Biochemist: The target is a YolD-like protein from Bacillales, possibly a single domain of it: MRQLNLFELEFEQHQPKFQLMDTVKVILIDEQLDSETYHYRKFYEAHIINKAGEITNIHISPAGVTYEVDIYGAKYYLLEEELI

The starting binder is an antibody Fv: VH: QVQLVQSGAEVKKPGASVKVSCKASGYTSTRGLMHWVRQAPGQGLEWMGYIRPKNGKTKYHQNFKDRVTMTRDTSISTAYMELSRLRSDDTAVYYCARGGLPGPLEWYFAYWGQGTTVTVSS VL: DIVMSQSPSSLSASVGDRVTITCKSSQSLLDSLNKYNYLAWYQQKPGKSPKLLIYWASTRVSGVPDRFSGSGSGTDFTLTISSLQPEDFATYYCQQSLYLYTFGQGTKLEIK

Predicted structure:
Amino acid sequence: MRQLNLFELEFEQHQPKFQLMDTVKVILIDEQLDSETYHYRKFYEAHIINKAGEITNIHISPAGVTYEVDIYGAKYYLLEEELI
Amino acid sequence: QVQLVQSGAEVKKPGASVKVSCKASGYTSTRGLMHWVRQAPGQGLEWMGYIRPKNGKTKYHQNFKDRVTMTRDTSISTAYMELSRLRSDDTAVYYCARGGLPGPLEWYFAYWGQGTTVTVSS
Amino acid sequence: DIVMSQSPSSLSASVGDRVTITCKSSQSLLDSLNKYNYLAWYQQKPGKSPKLLIYWASTRVSGVPDRFSGSGSGTDFTLTISSLQPEDFATYYCQQSLYLYTFGQGTKLEIK
Repeated sequence: MRQLNLFELEFEQHQPKFQLMDTVKVILIDEQLDSETYHYRKFYEAHIINKAGEITNIHISPAGVTYEVDIYGAKYYLLEEELI
Repeated sequence: QVQLVQSGAEVKKPGASVKVSCKASGYTSTRGLMHWVRQAPGQGLEWMGYIRPKNGKTKYHQNFKDRVTMTRDTSISTAYMELSRLRSDDTAVYYCARGGLPGPLEWYFAYWGQGTTVTVSS
Repeated sequence: DIVMSQSPSSLSASVGDRVTITCKSSQSLLDSLNKYNYLAWYQQKPGKSPKLLIYWASTRVSGVPDRFSGSGSGTDFTLTISSLQPEDFATYYCQQSLYLYTFGQGTKLEIK
């Protein structure tokens, strides 16, 4: 019997909002909510803001859900709060 | 750039408590976890637990759960670790550590405080 | 509790040597859904905080020299330094992050 992983231990973790193969749109996160992520995207990855992509993998941890998103053949790691 | 700055060294007697602080400077995030890790002299790294600053939820390693309390004050971007009923074998350097930007670094400790030496002696 | 066992506990080597450190987990660190291994390697020099080198078993953190490489899957993992440099003498720790967090006991790499 295997030990539970962090996903299985965090029952209060929200179910992922999106599923594999979903098409999502990248939005710029509210700076007041997360200034670290806001500045990283705006400074280094501004070219993906307002672009659509396909979810190709999902990572769940106590910190939250992070999606791997394919945008024009490149892979990005995006928060739920960055996607609609 | 994010930096984690910890409070200064402490000398305590057995039976006392210690409270170490860890202040994040630079950009801030409402997401993520603050971890505490200790290292006794000449020993390896020992994970103690985490707190989620957003809501104060904690998870403690079984070895510490009866003696450790982790708290935070989001208004000053500071996390705290308090260890009670100190023994001489609690002498160690205590680190705070945090995950990185979104993606793979959230599961690992990309940012570390400078460490706080706590000495427990009679 | 997951047990993380490193081998060797200490190692002496010369500059230019190839060094291999192993880490074994008591349970698989491969997430069956996303297919990633939740295993990291850290370097720690005396008096300093640990530094993350490798995550997901084999991915280097930006800025880490390419002489550091990680490999393995499931329960058996390896850190390799292909040509040892003077600044690489340190203690190395593996860490699992699939079932909470556990560090290996460390491998001290000393200059010969």

Where do they meet?

Structural biologist: All the structures and binding outcomes here are computed, and none is measured. Numbering runs sequentially along each chain, with binder residues marked VH or VL. VH CDR1 lies along target Leu33 to His39. VH CDR3 reaches from target Glu36 and Tyr40 to the strand residues His59, Thr66 and Tyr77, while VL CDR3 holds target Gln3 to Leu6.

Biochemist: VH Arg52 hydrogen-bonds to the backbone of target Pro62 and Ala63. What is the verdict on Arg52 to Tyr: tighter, looser or the same?

Structural biologist: About the same, by prediction. Tyrosine gives up those bonds and rests against target Ala63, while VH Glu106 gains a hydrogen bond to target Ser61. The gains may offset the losses. The starting sequence remains the working design.

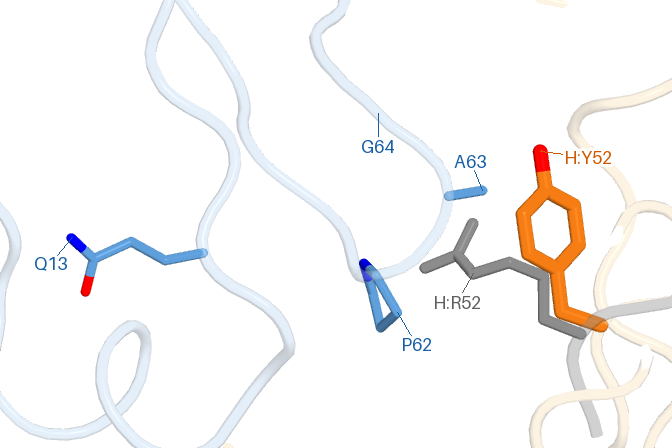
VH Arg52 to Tyr, with the old side chain gray, the new one orange, and target Gln13, Pro62, Ala63 and Gly64 blue. In every panel, a dashed line is a polar contact in that particular model; the discussion ignores those that don't recur across predictions.

Biochemist: VH Leu101 lies against target Glu36 and Tyr40. Does Leu101 to Tyr improve binding?

Structural biologist: No, predicted binding is neither better nor worse. Tyrosine keeps those contacts, reaches target Leu79 and hydrogen-bonds to target Thr37. However, VH Pro102 loses its own contact with Leu79, so the larger ring may mostly redistribute the packing.

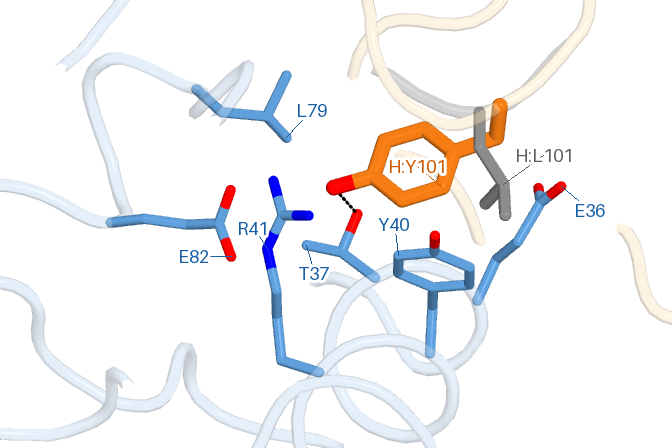
VH Leu101 to Tyr among target Glu36, Thr37, Tyr40 and Leu79.

Biochemist: VH Pro102 sits on target Thr37 and Leu79. Tell me what Pro102 to Asp does to affinity.

Structural biologist: It leaves predicted affinity about unchanged. Aspartate only grazes target Tyr77, but VH Glu106 gains contacts with target Ser61 and Ala63, which may compensate.

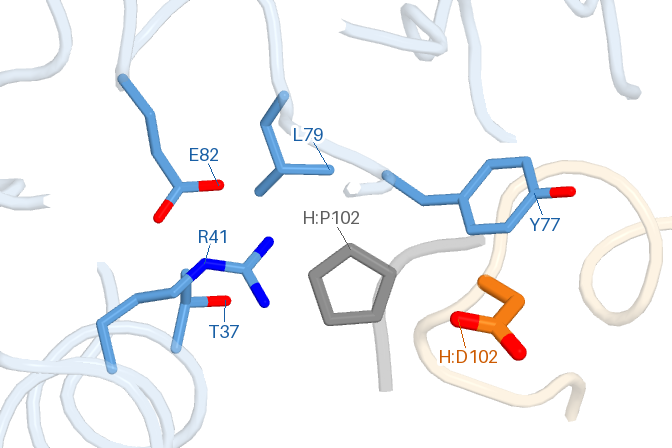
VH Pro102 to Asp near target Thr37, Tyr77 and Leu79.

Biochemist: VH Thr30 touches target Leu33 and hydrogen-bonds to its backbone. After Thr30 to Val, does binding go down?

Structural biologist: No, it is predicted to stay level. Valine contacts target Leu33 and Asp34, and its backbone bonds to Asp34. A similarly branched side chain seems sufficient without the hydroxyl.

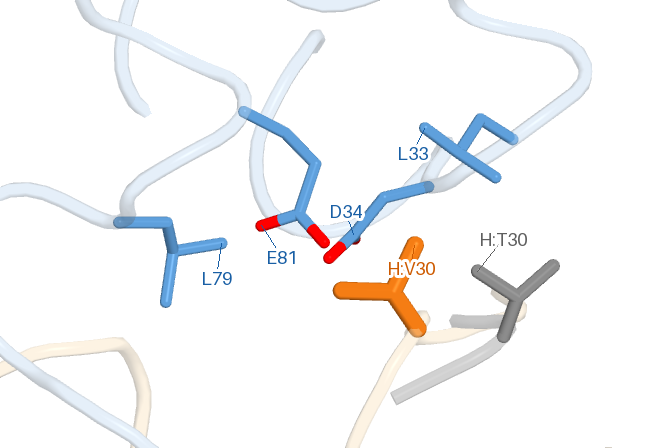
VH Thr30 to Val beside target Leu33 and Asp34.

Biochemist: VL Leu100 presses against target Leu6. With Leu100 to Gly, is binding increased, decreased or unchanged?

Structural biologist: Increased, in the prediction, and this becomes the working design. Glycine hardly reaches Leu6, but VL Leu33 now meets target Phe7, VL Tyr99 hydrogen-bonds to target Arg2, and VH Ser29 touches target Glu36. Less bulk or a freer backbone may let the target's N-terminal segment settle better.

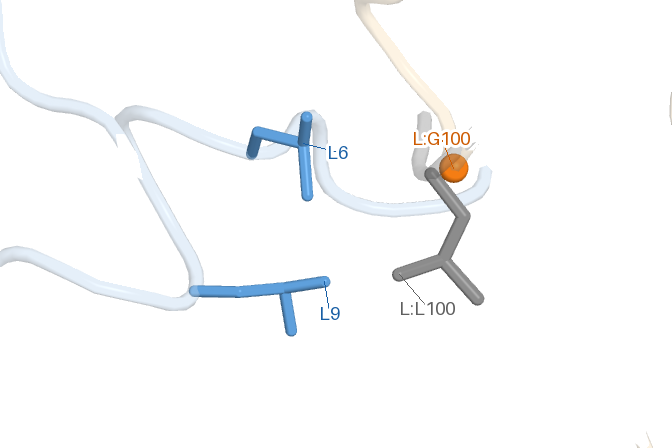
VL Leu100 to Gly near target Leu6 and Leu9.

Biochemist: VH Tyr27 covers target Ser35, Glu36 and His39. Should I worry about Tyr27 to Asn?

Structural biologist: Yes, binding is predicted to worsen. Asparagine reaches only Glu36, and neighbouring VH Thr28 loses a hydrogen bond to Ser35. A small amide probably cannot span this helix surface as the ring does, so tyrosine stays.

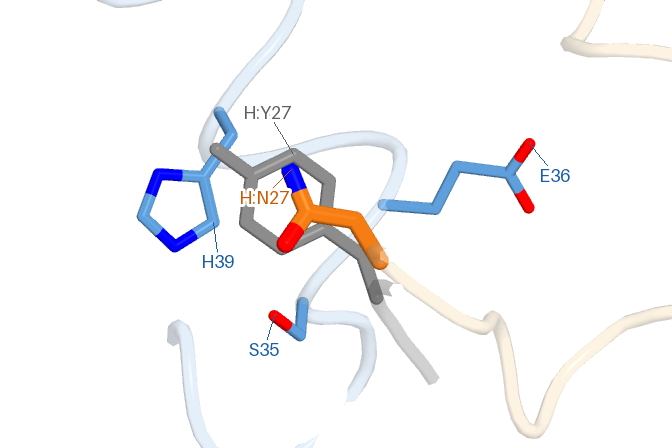
VH Tyr27 to Asn facing target Ser35, Glu36 and His39.

Biochemist: VL Leu33 contacts target Phe7 in the working design. Is binding with Leu33 to Trp tighter, looser or the same?

Structural biologist: Much the same, as modelled. Tryptophan finds no consistent partner on the target, which suggests that the leucine's contact contributes little. The substitution is not kept.

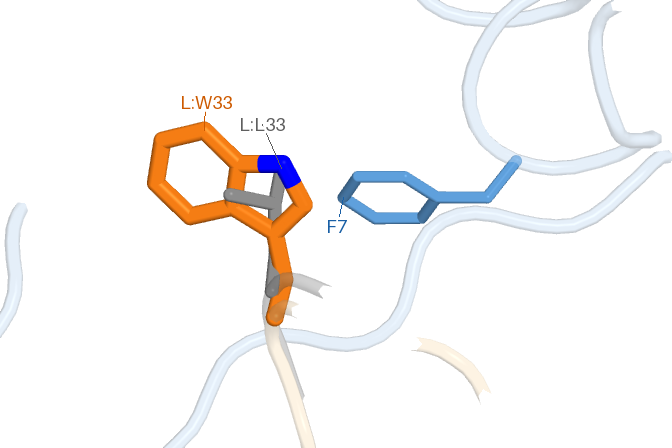
VL Leu33 to Trp with target Phe7.

Biochemist: VH Glu106 hydrogen-bonds to target Ser61 and Thr66. Is Glu106 to Thr an improvement?

Structural biologist: No, computed binding is about equal. The shorter threonine only brushes target Ala63 and Thr66. The glutamate's bonds may do little more than repay the cost of taking a charged group out of water.

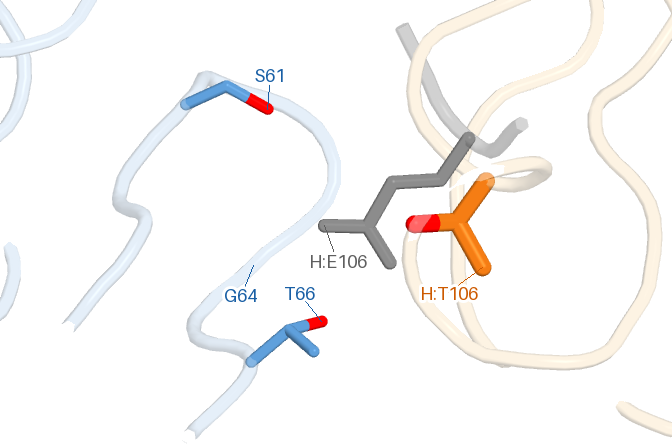
VH Glu106 to Thr near target Ser61, Gly64 and Thr66.

Biochemist: VH Arg98 forms a salt bridge with target Glu36. What does Arg98 to His do to affinity?

Structural biologist: It lowers predicted affinity. This design cannot be placed reliably on the target, so its contacts are unknown. Histidine is shorter and mostly uncharged, making loss of the salt bridge a plausible cause. Arginine stays.

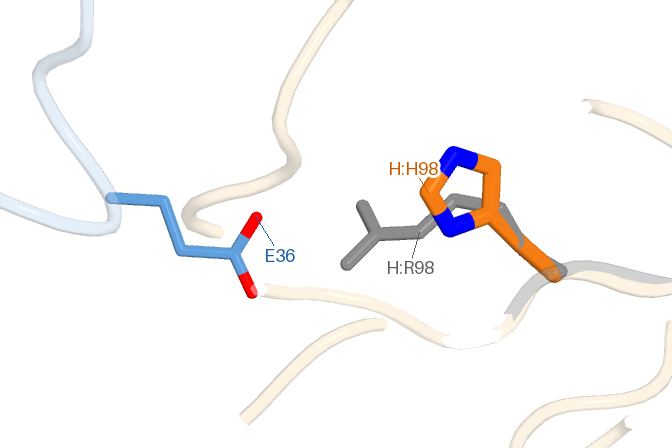
VH Arg98 to His near target Glu36, with the variant overlaid on the working design's pose.

Biochemist: VL Ser97 makes only glancing contact with target Leu6. How would you classify binding after Ser97 to Thr?

Structural biologist: As increased, by prediction, so threonine joins the working design. It too only skims Leu6, while the contacts of VH Ser29 with target Glu36 and VL Tyr99 with target Arg2 disappear. The contacts do not explain this gain.

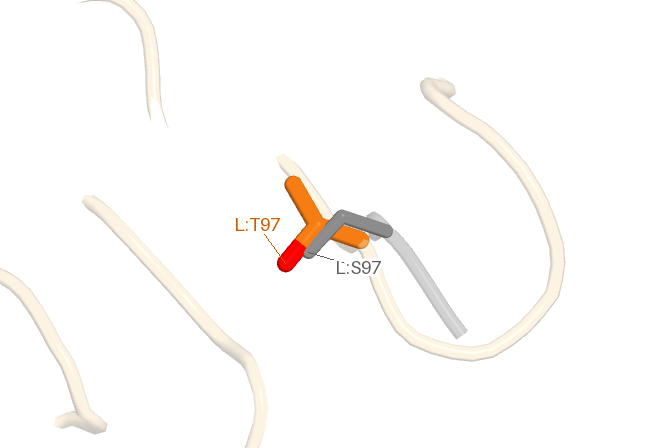
VL Ser97 to Thr, with no target residue near enough to draw.

Biochemist: VL Leu98 rests on target Asn5 and pairs backbone to backbone with target Leu6. Does binding drop after Leu98 to Asp?

Structural biologist: No, it is expected to hold steady. Aspartate scarcely meets either residue, but VH Arg52 gains contact with target Phe11 and VH Trp107 with target Pro62. Those adjustments may cover the loss. Leucine stays.

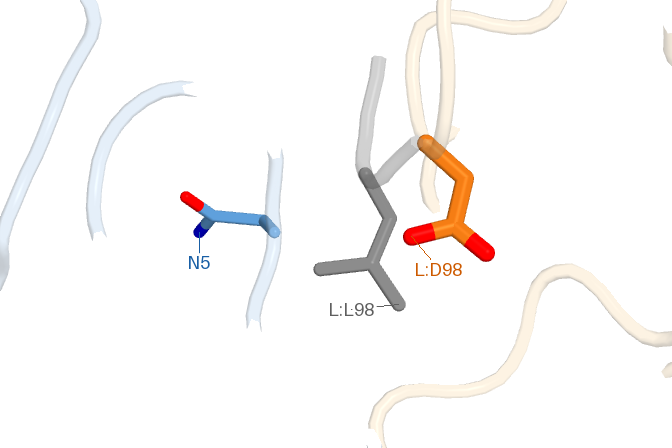
VL Leu98 to Asp beside target Asn5.

Biochemist: VL Tyr101 sits against target Leu6. Is Tyr101 to Phe cause for concern?

Structural biologist: Yes, predicted binding weakens. Phenylalanine has no stable target contact, and VL Tyr99 loses its hold on target Gln3. Only a hydroxyl is removed, so that group may help position the ring or its loop.

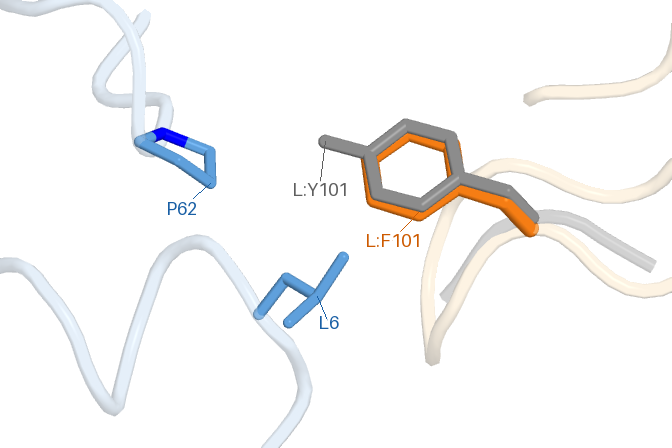
VL Tyr101 to Phe near target Leu6 and Pro62.

Biochemist: Back to VH Tyr27, lying across target Ser35, Glu36 and His39. What is your verdict on Tyr27 to Thr?

Structural biologist: Looser, in the model. Threonine hydrogen-bonds to Glu36 but gives up the packing, and VH Ser29 loses its bond to target Asp34. As with asparagine, a small polar group seems a poor replacement for a broad ring.

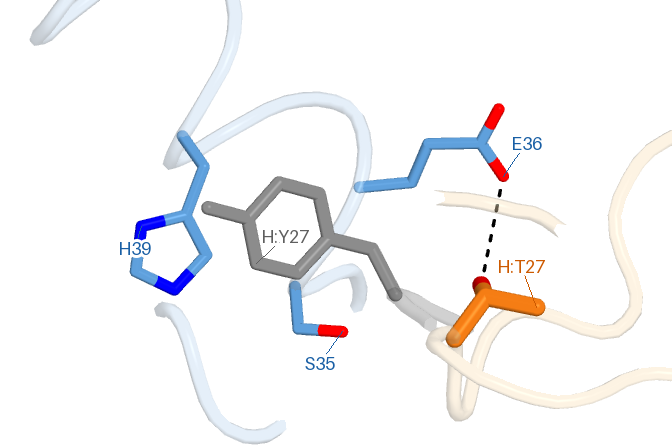
VH Tyr27 to Thr facing target Ser35, Glu36 and His39.

Biochemist: In the working design, VH Pro102 leans on target Leu79. Does Pro102 to Gln improve binding?

Structural biologist: No, it is a predicted regression. Glutamine lies against target Tyr77 instead, and VH Arg31 loses contacts along target Ala63 to Val65. Since aspartate is tolerated in the starting design, proline itself seems dispensable, and glutamine's greater length may be the trouble.

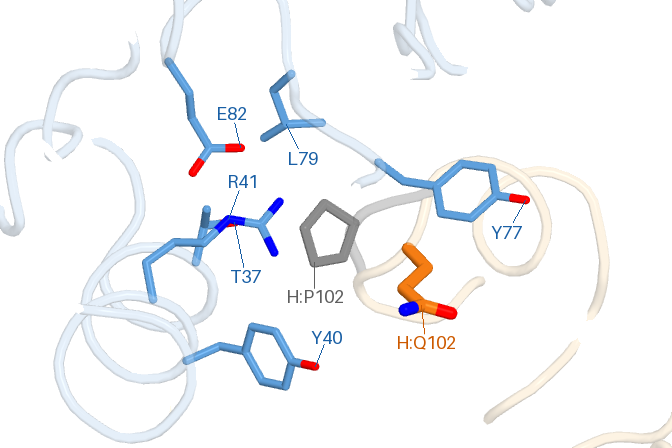
VH Pro102 to Gln among target Thr37, Tyr40, Tyr77 and Leu79.

Biochemist: Take VL Tyr101 again, on target Leu6. Tell me what Tyr101 to Leu does to affinity.

Structural biologist: It lowers predicted affinity sharply. No dependable arrangement of the complex emerges, so I cannot describe new contacts. Leucine lacks both ring and hydroxyl, and hydrophobicity alone appears insufficient here.

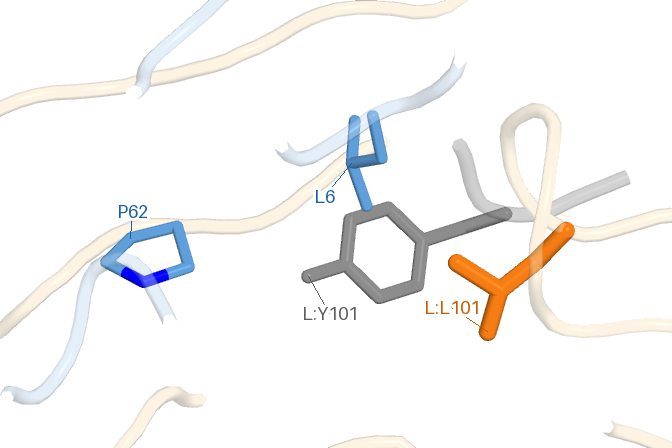
VL Tyr101 to Leu with target Leu6 and Pro62.

Biochemist: And VL Tyr101 to Met, at that same contact with target Leu6: increased, decreased or unchanged?

Structural biologist: Decreased, according to the prediction. Methionine meets target Phe7 instead. VL Leu98 loses its backbone bond to Leu6, and VL Gln27 its bond to target Gln3, although VL Asp31 gains a salt bridge with target Arg2. Tyrosine may keep this target segment aligned, and it stays.

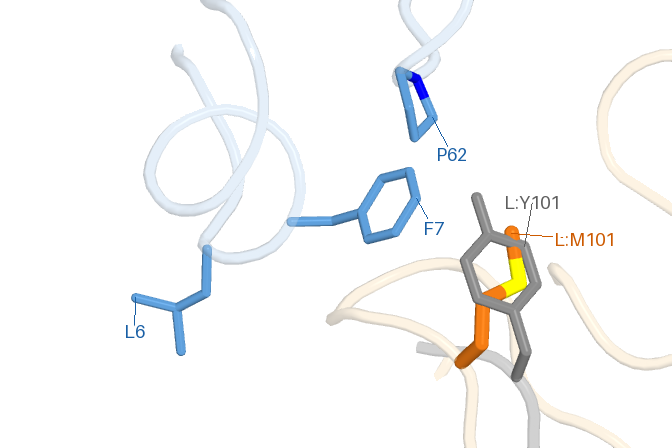
VL Tyr101 to Met near target Leu6, Phe7 and Pro62.

Biochemist: VH Trp107 lies over target His59, Ile60 and Ser61. Should I worry about Trp107 to Asp?

Structural biologist: No, binding is predicted to improve greatly, and this becomes the working design. Aspartate hydrogen-bonds to His59 and nestles against it and target Phe7. Elsewhere, VH Lys54 gains a salt bridge with target Glu81, VH Pro102 meets target Thr66 and VL Leu98 meets Phe7, while VH Arg31 loses contacts along target Ala63 to Val65. A compact carboxylate is a natural partner for histidine, and removing the bulky indole may let the wider interface resettle.

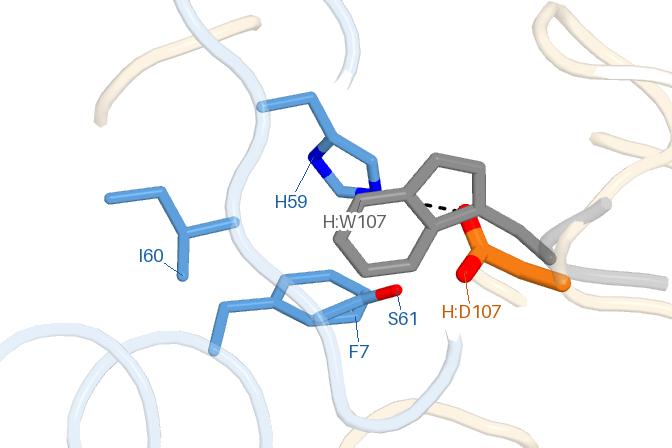
VH Trp107 to Asp among target Phe7, His59, Ile60 and Ser61.

Biochemist: VL Asp31 just grazes target Phe7. After Asp31 to Asn, does binding go down?

Structural biologist: No, it stays level in the prediction. Asparagine is equally peripheral. The salt bridges from VH Arg52 to target Glu10 and VH Lys54 to target Glu81 disappear, while VH Arg31 regains target Gly64 and Val65, perhaps an even exchange. Aspartate stays.

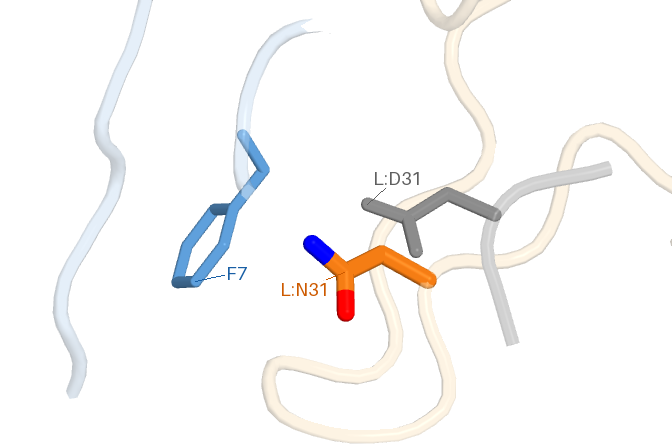
VL Asp31 to Asn beside target Phe7.

Biochemist: Which design comes out best overall?

Structural biologist: The one carrying VL Leu100 to Gly, VL Ser97 to Thr and VH Trp107 to Asp. It is predicted to bind far better than the start, and its interface is modelled with confidence.

Its sequence is: VH: QVQLVQSGAEVKKPGASVKVSCKASGYTSTRGLMHWVRQAPGQGLEWMGYIRPKNGKTKYHQNFKDRVTMTRDTSISTAYMELSRLRSDDTAVYYCARGGLPGPLEDYFAYWGQGTTVTVSS VL: DIVMSQSPSSLSASVGDRVTITCKSSQSLLDSLNKYNYLAWYQQKPGKSPKLLIYWASTRVSGVPDRFSGSGSGTDFTLTISSLQPEDFATYYCQQTLYGYTFGQGTKLEIK

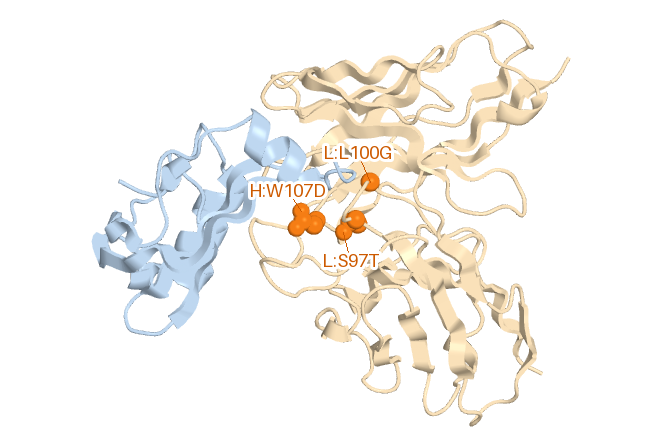
The final complex, with the target pale blue, the binder pale orange and the side chains that differ from the start as orange spheres.

Biochemist: So what does this target want from a binder?

Structural biologist: At the target helix around Glu36, the predictions favor a broad ring at VH Tyr27 and a long, positive side chain at VH Arg98. Opposite target His59, they strongly favor a small hydrogen-bond acceptor, VH Asp107, over tryptophan. Around target Leu6, they favor VL Tyr101 with its hydroxyl intact, the minimal VL Gly100 beside it, and VL Thr97, whose benefit is unexplained.

They argue against small polar residues at VH 27, histidine at VH 98, glutamine at VH 102, and phenylalanine, methionine or especially leucine at VL 101. VH 30, 52, 101 and 106 and VL 31, 33 and 98 each tolerate the one alternative tried. Added bulk at VH 101 or VL 33 brings no predicted gain, so the predictions favor matching each side chain to its patch of the target over simply making it larger.